Side-chain substitutions in a minibinder against a DUF35 protein

The target is a DUF35 domain-containing protein from Alphaproteobacteria.

Target sequence: MTDQAITAVVGESLALDEAAPALLGTRCGDCGSLYYPRVVSCRNPECQDKRVVPARIAGRGRLYSFTIQRYRPPALFALEPWQPYALGLVDVEDGLRVMGIVDAPPDDLRIGMPLRLSTLVVNDDAGTAVVTHSFVPDDRADA

Starting binder sequence: GQRIMKAKSKEDAAKKLEKEGYTVKEVAQQFPEVALILALNKKGYPVIALWWDDGKAYVIDDQ

Predicted structure:
């Protein structure tokens, strides 16, 4: 852990706080619309004051859909040695649908399963760990 | 079950899938490099194609 630099694949859209990771999005200060990744202005056509502010998104939610990919991904996920991976859409409780890696055994994945936000190292180049947000099973009983 | 389809954009991928008989329901993209295309196959079962900015869509349609 010492000497390891950490950066996020999505740049300024992921907070890597020690307490818990969070997605960094944008909320309209007027209509309350929430966006991820960040936007520079509100996209609600009925909103007149399109000013936005930062928003933290905890990322707890449920799996909406997923796909298991068995071809090497392009540079975005330059994981070595690469392995098949699950990419999913998660309906997070904050009211968004967020795309991310679902870091769980493929045979355990099911639509509607509860998930929580985590991070995954997808590259380590010259002492810099490159991380992305991920979703992992949330051990609640409702499953 | 997984195959590769050439597609210059997520819109091109969706258009090609519809020409093959899929019903595209949603195209989800949160990063410029990748999009998910949610569709129904001819039998009405859900499938997801993944378009990458390398000009390829990866389609899984298991019977």
């Amino acid at each position: 852990m010492t000497d390891q630099a950490i950066t996020a694949v999505v740049g300024e859209s992921l907070a890597l706080d020690e307490a818990a990771p969070a997605l960094l999005g944008t909320r309209c200060g007027d209509c309350g619309s929430l966006y991820y990744p960040r936007v520079v202005s509100c996209r609600n056509p009925e909103c007149q004051d399109k000013r936005v502010v930062p928003a933290r998104i905890a990322g707890r939610g449920r799996l909406y859909s997923f796909t298991i990919q068995r071809y090497r991904p392009p540079a975005l996920f330059a994981l070595e040695p690469w392995q098949p991976y699950a990419l999913g859409l998660v309906d997070v409780e904050d009211g968004l649908r967020v795309m991310g890696i679902v870091d769980a055994p493929p045979d355990d994945l099911r639509i509607g399963m509860p998930l929580r936000l985590s991070t995954l190292v997808v590259n380590d180049d010259a002492g810099t760990a490159v991380v992305t947000h991920s979703f992992v099973p949330d051990d609640r009983a409702d499953a | 079950g997984q195959r590769i389809m050439k597609a210059k954009s997520k819109e091109d991928a969706a258009k090609k899938l519809e020409k093959e008989g899929y019903t595209v329901k949603e195209v989800a993209q949160q990063f410029p490099e990748v999009a998910l295309i949610l569709a129904l196959n001819k039998k009405g079962y859900p499938v997801i194609a993944l378009w990458w900015d390398d000009g390829k869509a990866y389609v899984i349609d298991d019977q």

All structures and binding outcomes here are computational estimates, and none has been measured.

Trial 1 applies Q2->W + W52->E to the starting binder, the first template. Q2, on strand 1, hydrogen-bonds to target Q69 and the R70 backbone and touches Y71. W52, on strand 4, lies against target P73, P74, L76, F77 and Y85. According to the structural model, the pair greatly decreases binding. The binder can no longer be placed reliably. A carboxylate probably suits that largely nonpolar patch poorly, but the two effects cannot be separated.

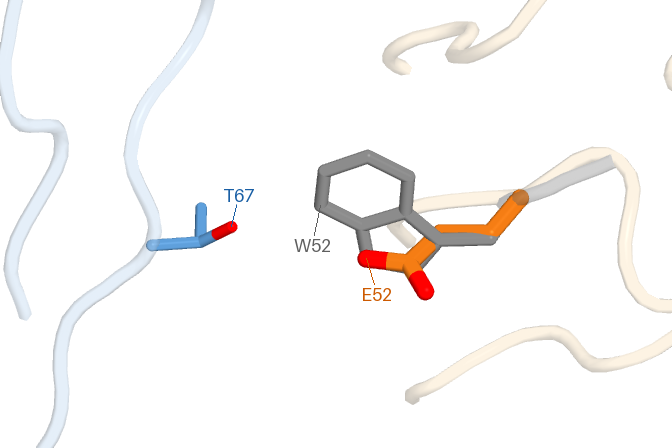
W52->E near target T67, with the old binder laid onto the new pose, the old side chain gray, the new one orange and target residues blue. Here and below, any dashes link polar atoms that lie close in one sampled model; some don't hold up in repeat predictions, and the text doesn't count them.

Trial 2 is I60->N on strand 5, where the isoleucine only grazes target T67, I68 and Q69. The substitution is likely a large improvement in predicted binding, and it enters the template. N60 hydrogen-bonds to target T67 and the I68 backbone. A small amide plausibly satisfies polar groups along this target strand that a hydrocarbon cannot.

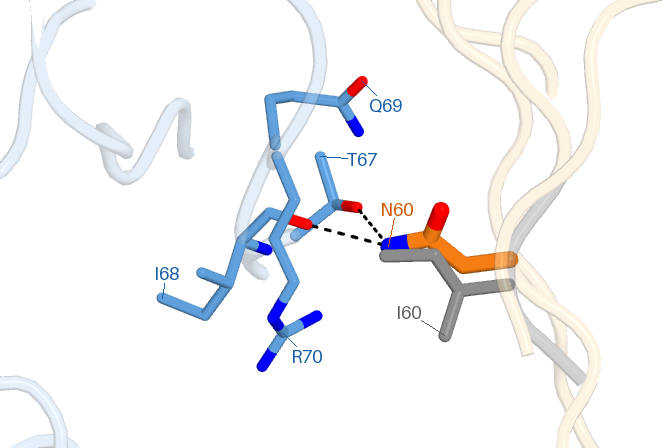
I60->N beside target T67, I68, Q69 and R70.

Trial 3 is A28->I + W52->Y. A28, on strand 2, touches target L89, while W52 now contacts target P73, P74, F77 and Y85, with a hydrogen bond to Y85. In this model, the pair appears to leave the binder better at binding, and both are carried forward. I28 still meets target L89. Y52 hydrogen-bonds to target Q69 and Y85 and keeps the proline contacts. Fuller nonpolar packing or the added hydrogen bond could be responsible.

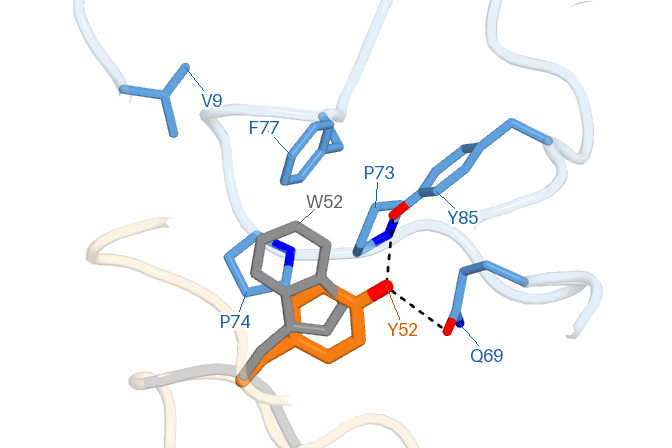
W52->Y among target Q69, P73, P74, F77 and Y85.

Trial 4 is Q30->F. This loop glutamine rests against target Y36, P37, V98 and M99 and hydrogen-bonds to the backbone of R97 and M99. Checked in silico, it looks like a major downgrade, and the template stays. No dependable bound arrangement emerges, possibly because a phenyl ring cannot replace the amide's bonds to the target backbone.

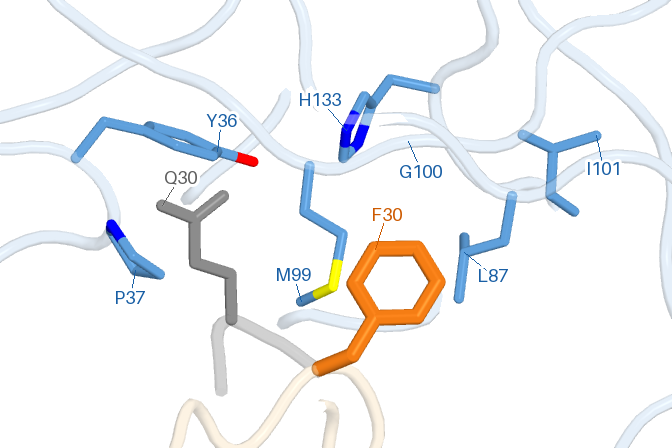
Q30->F with target Y36, P37, M99 and H133.

Trial 5 is L36->F on strand 3, where the leucine contacts target L89 and M99. The structural model predicts decreased binding, so leucine stays. F36 additionally reaches target L87 and G88, but binder Y52 loses its hydrogen bond to target Y85, and binder I48 leaves target S65. The added packing may be too little to offset those losses.

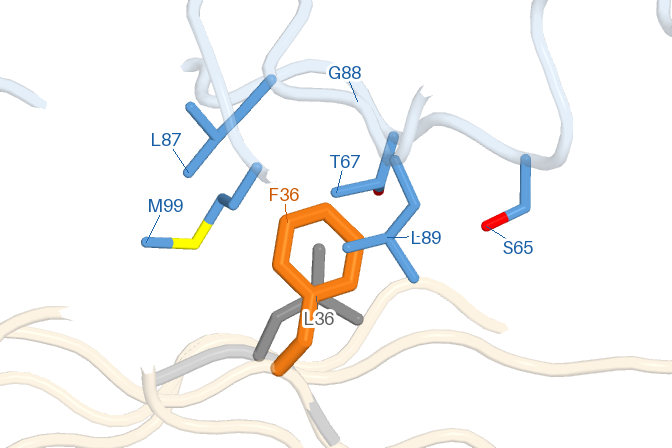
L36->F against target L87, G88, L89 and M99.

Trial 6 is D54->V, at a loop position touching target P74. It is likely a setback for predicted binding and is dropped. V54 makes no persistent target contact. Aspartate may better support the loop shape that meets the proline, since beta-branched valine often fits turns poorly.

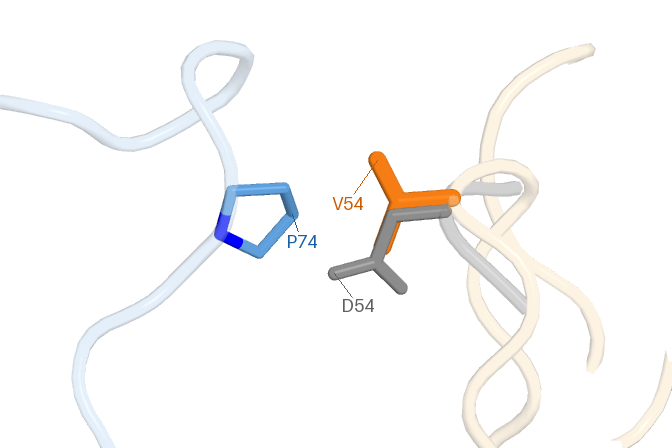
D54->V near target P74.

Trial 7 is I48->Y on strand 4, where the isoleucine lies along target S65, F66 and T67. In this model, the binder appears much worse at binding, and the template is unchanged. Y48 keeps target S65 and T67 but loses F66, and binder N60 loses its bond to the target I68 backbone. The long ring may disturb the fit along this target strand.

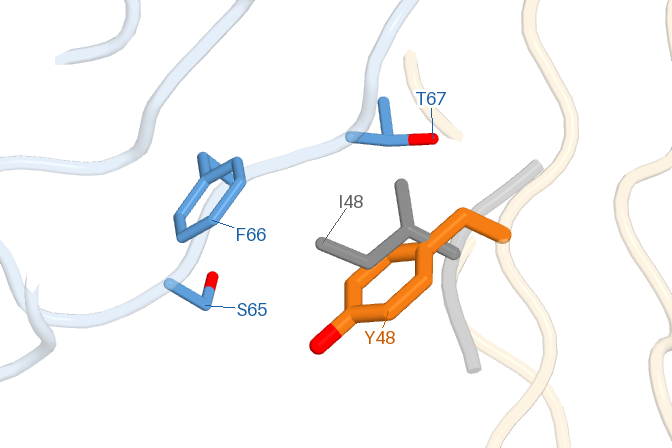
I48->Y alongside target S65, F66 and T67.

Trial 8 is L50->F, also on strand 4, where the leucine touches target T67, Q69 and L87. The in silico check points to a large downgrade, so leucine is retained. F50 touches the same residues, but binder E33 loses contact with target L76, and binder Y58 with target Q69. The larger ring gains no partner and may push its neighbors off the target.

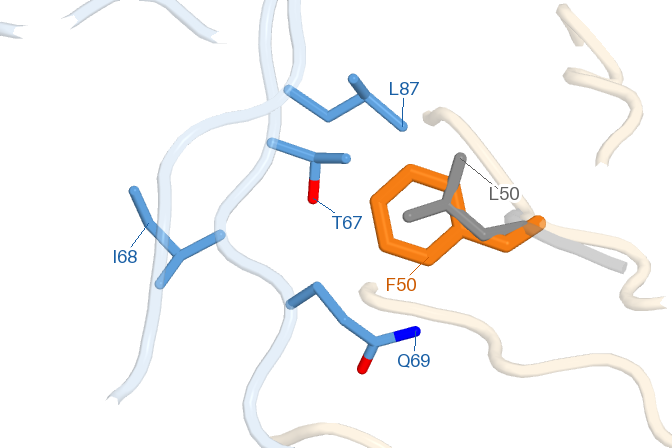
L50->F with target T67, I68, Q69 and L87.

Trial 9 is D53->L, at a loop position that just brushes target P74. According to the structural model, binding is essentially unaffected, and the template keeps D53. L53 finds no lasting contact, which suggests that this position contributes little to the interface.

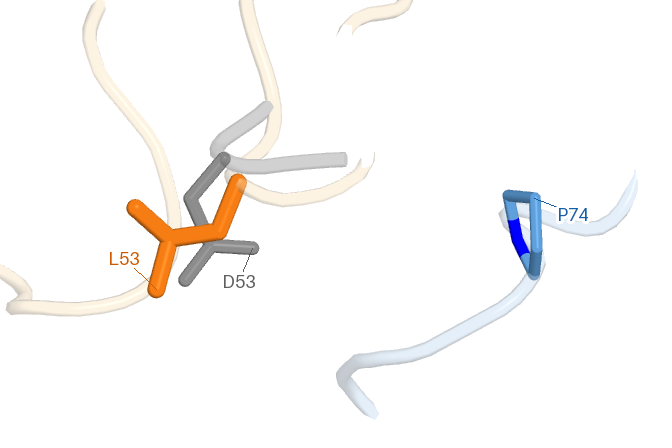
D53->L near target P74.

Trial 10 is L36->Y, again replacing the strand 3 leucine that contacts target L89 and M99. It is likely an improvement in predicted binding and joins the template. Binder Y36 covers target S65, L87, G88, L89 and M99, and hydrogen-bonds to S65 and the F66 backbone. Binder E26 also regains a salt bridge to target R97, although binder Q2 and I48 shed some contacts. Since phenylalanine fares worse here, the hydroxyl probably makes the ring worthwhile by bonding to the polar edge of a nonpolar patch.

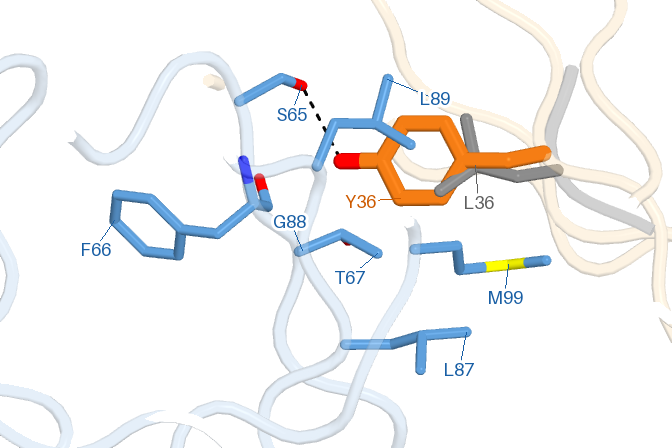
L36->Y among target S65, F66, L87, G88, L89 and M99.

Trial 11 is Q2->K + L50->N. Q2 hydrogen-bonds to target Q69 and touches Y71, and L50 sits against target T67, Q69 and L87. In this model, the pair appears to leave the binder far worse at binding, and neither is kept. The placement of the binder becomes uncertain. Burying a polar amide against target L87 is a plausible cost, though the lysine may also contribute.

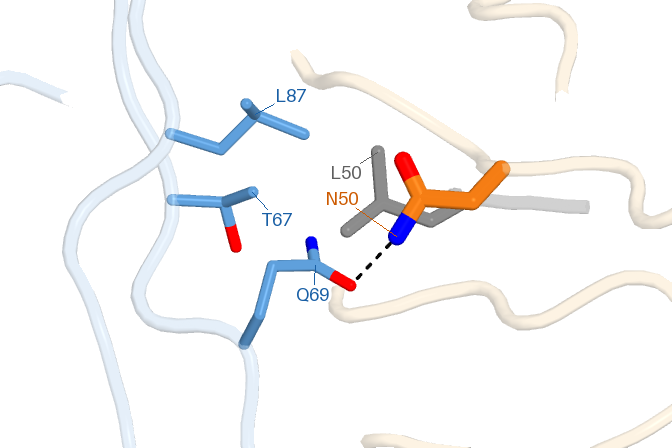
L50->N with target T67, Q69 and L87.

Trial 12 is Q2->I alone, replacing the glutamine that bonds to target Q69 and leans on Y71. Checked in silico, it looks like a wash, so Q2 remains. I2 keeps the contact with target Y71 and gives up the hydrogen bond. That bond seems dispensable, or else nonpolar packing compensates for it.

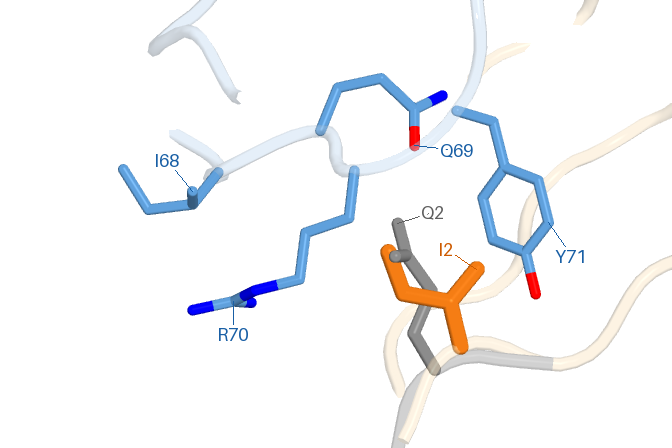
Q2->I beside target I68, Q69, R70 and Y71.

Trial 13 is Q2->M + Q30->T. Q2 meets target Q69 and Y71, while Q30 touches target P37 and M99 and bonds to the R97 and M99 backbone. The structural model predicts a sharp decrease in binding, and the pair is dropped. The binder shifts, with M2 still on target Y71 but T30 only skimming target V9. Given the tolerance for isoleucine at position 2, the likelier cause is a threonine too short to reach the target backbone, though it is not tested alone.

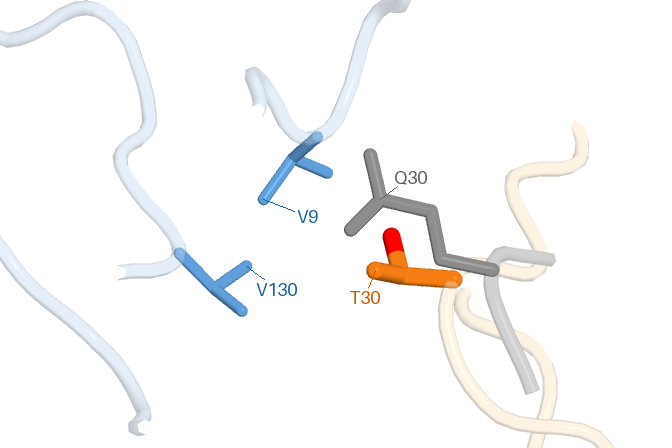
Q30->T near target V9 and V130, with the old binder laid onto the new pose.

Trial 14 is E33->K, at a loop glutamate resting on target P74 and L76. It is likely a setback for predicted binding, so E33 stays. K33 forms a salt bridge with target D125 and keeps L76 but leaves P74. Binder F31 loses target L76, binder Y36 loses target L87, and binder Q2 changes partners. An exposed ion pair may be worth less than the packing given up.

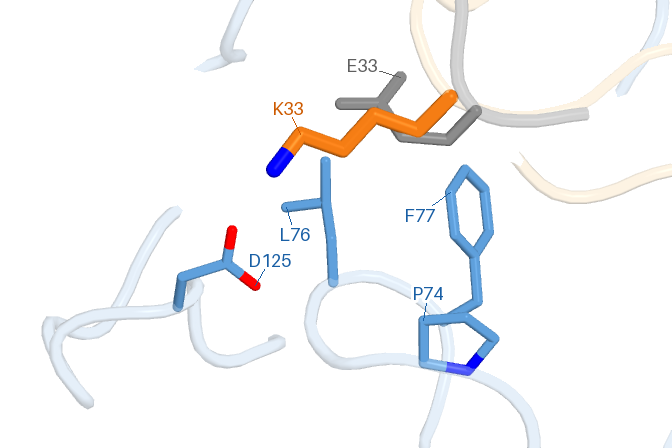
E33->K with target P74, L76, F77 and D125.

Trial 15 is Y58->Q on strand 5, where the ring lies against target Q69 and Y71. In this model, the binder appears worse at binding, and tyrosine is retained. Q58 keeps both contacts and adds hydrogen bonds to the target backbone at I68, R70 and Y71. However, binder Q2 loses its hold on target Q69 and Y71, and binder F31 leaves target L76. The new bonds may not repay the lost aromatic surface and the cost of stripping water from the amide.

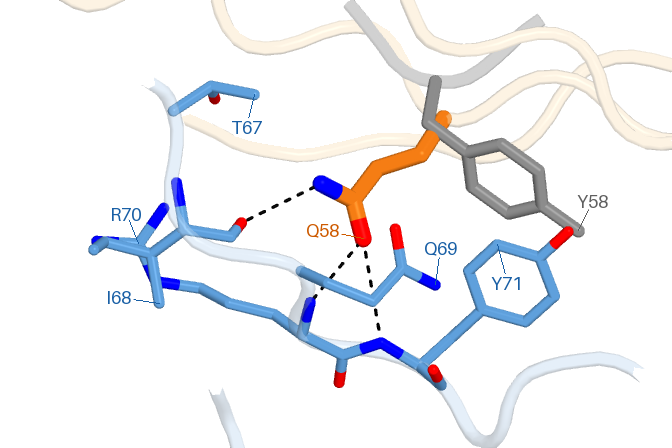
Y58->Q along target I68, Q69, R70 and Y71.

Trial 16 is I28->Q + Q30->Y. I28 touches target L89, and Q30 contacts target P37 and M99 while bonding to the R97 and M99 backbone. Checked in silico, the pair looks like a severe downgrade and is not kept. The binder moves, leaving Q28 only faintly in touch with target Y36 and P37. Y30 hydrogen-bonds to target H133 and the M99 backbone but not to R97. Lost nonpolar packing at position 28, extra bulk at position 30, or both could drive the shift.

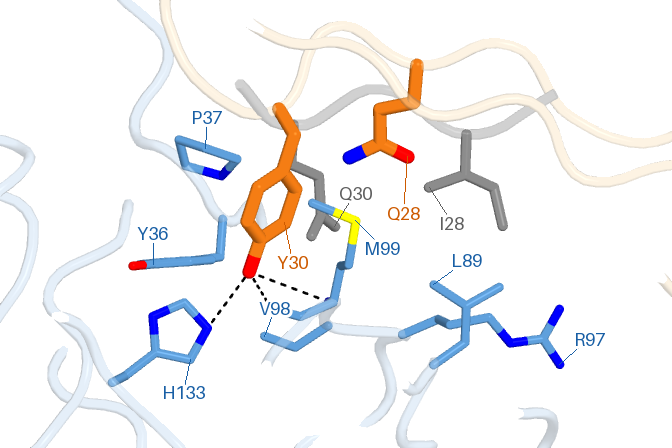
I28->Q + Q30->Y among target Y36, P37, L89, R97, M99 and H133.

The best design of the series is the template from trial 10, carrying A28->I + L36->Y + W52->Y + I60->N. Its predicted binding is far better than that of the starting binder, and its interface is modelled with confidence.

Final binder sequence: GQRIMKAKSKEDAAKKLEKEGYTVKEVIQQFPEVAYILALNKKGYPVIALWYDDGKAYVNDDQ

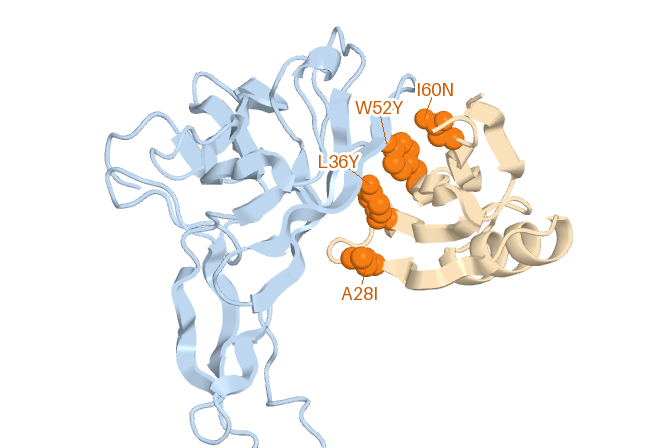
The whole final complex, with the target pale blue, the binder pale orange and the side chains that differ from the start as orange spheres.

The predictions favor a binder sheet that pairs closely fitted nonpolar side chains with well-placed hydrogen bonds. Binder I48 and L50 do best as aliphatic residues over target T67, with L50 also reaching L87, while binder I28 and L38 cover target L89. Binder position 36 favors tyrosine, which packs against the target and bonds to its S65 and F66. Position 60 favors a small amide facing target T67, and position 30 a glutamine that reaches the target backbone at R97 and M99. Binder Y52 links target Q69, P74 and Y85, although its predicted benefit is seen only together with I28. Around these, the predictions favor keeping binder Y58 against target Y71, and binder E33 and D54 beside target P74.

Binder positions 2 and 53 each tolerate an aliphatic replacement without predicted gain. The changes to avoid are aromatic rings at 30, 48 or 50, a ring without the hydroxyl at 36 and, less certainly, a charge at 52 or an amide at 28 or 50. A new salt bridge or hydrogen bond does not by itself improve predicted binding, and has to be weighed against the packing it displaces.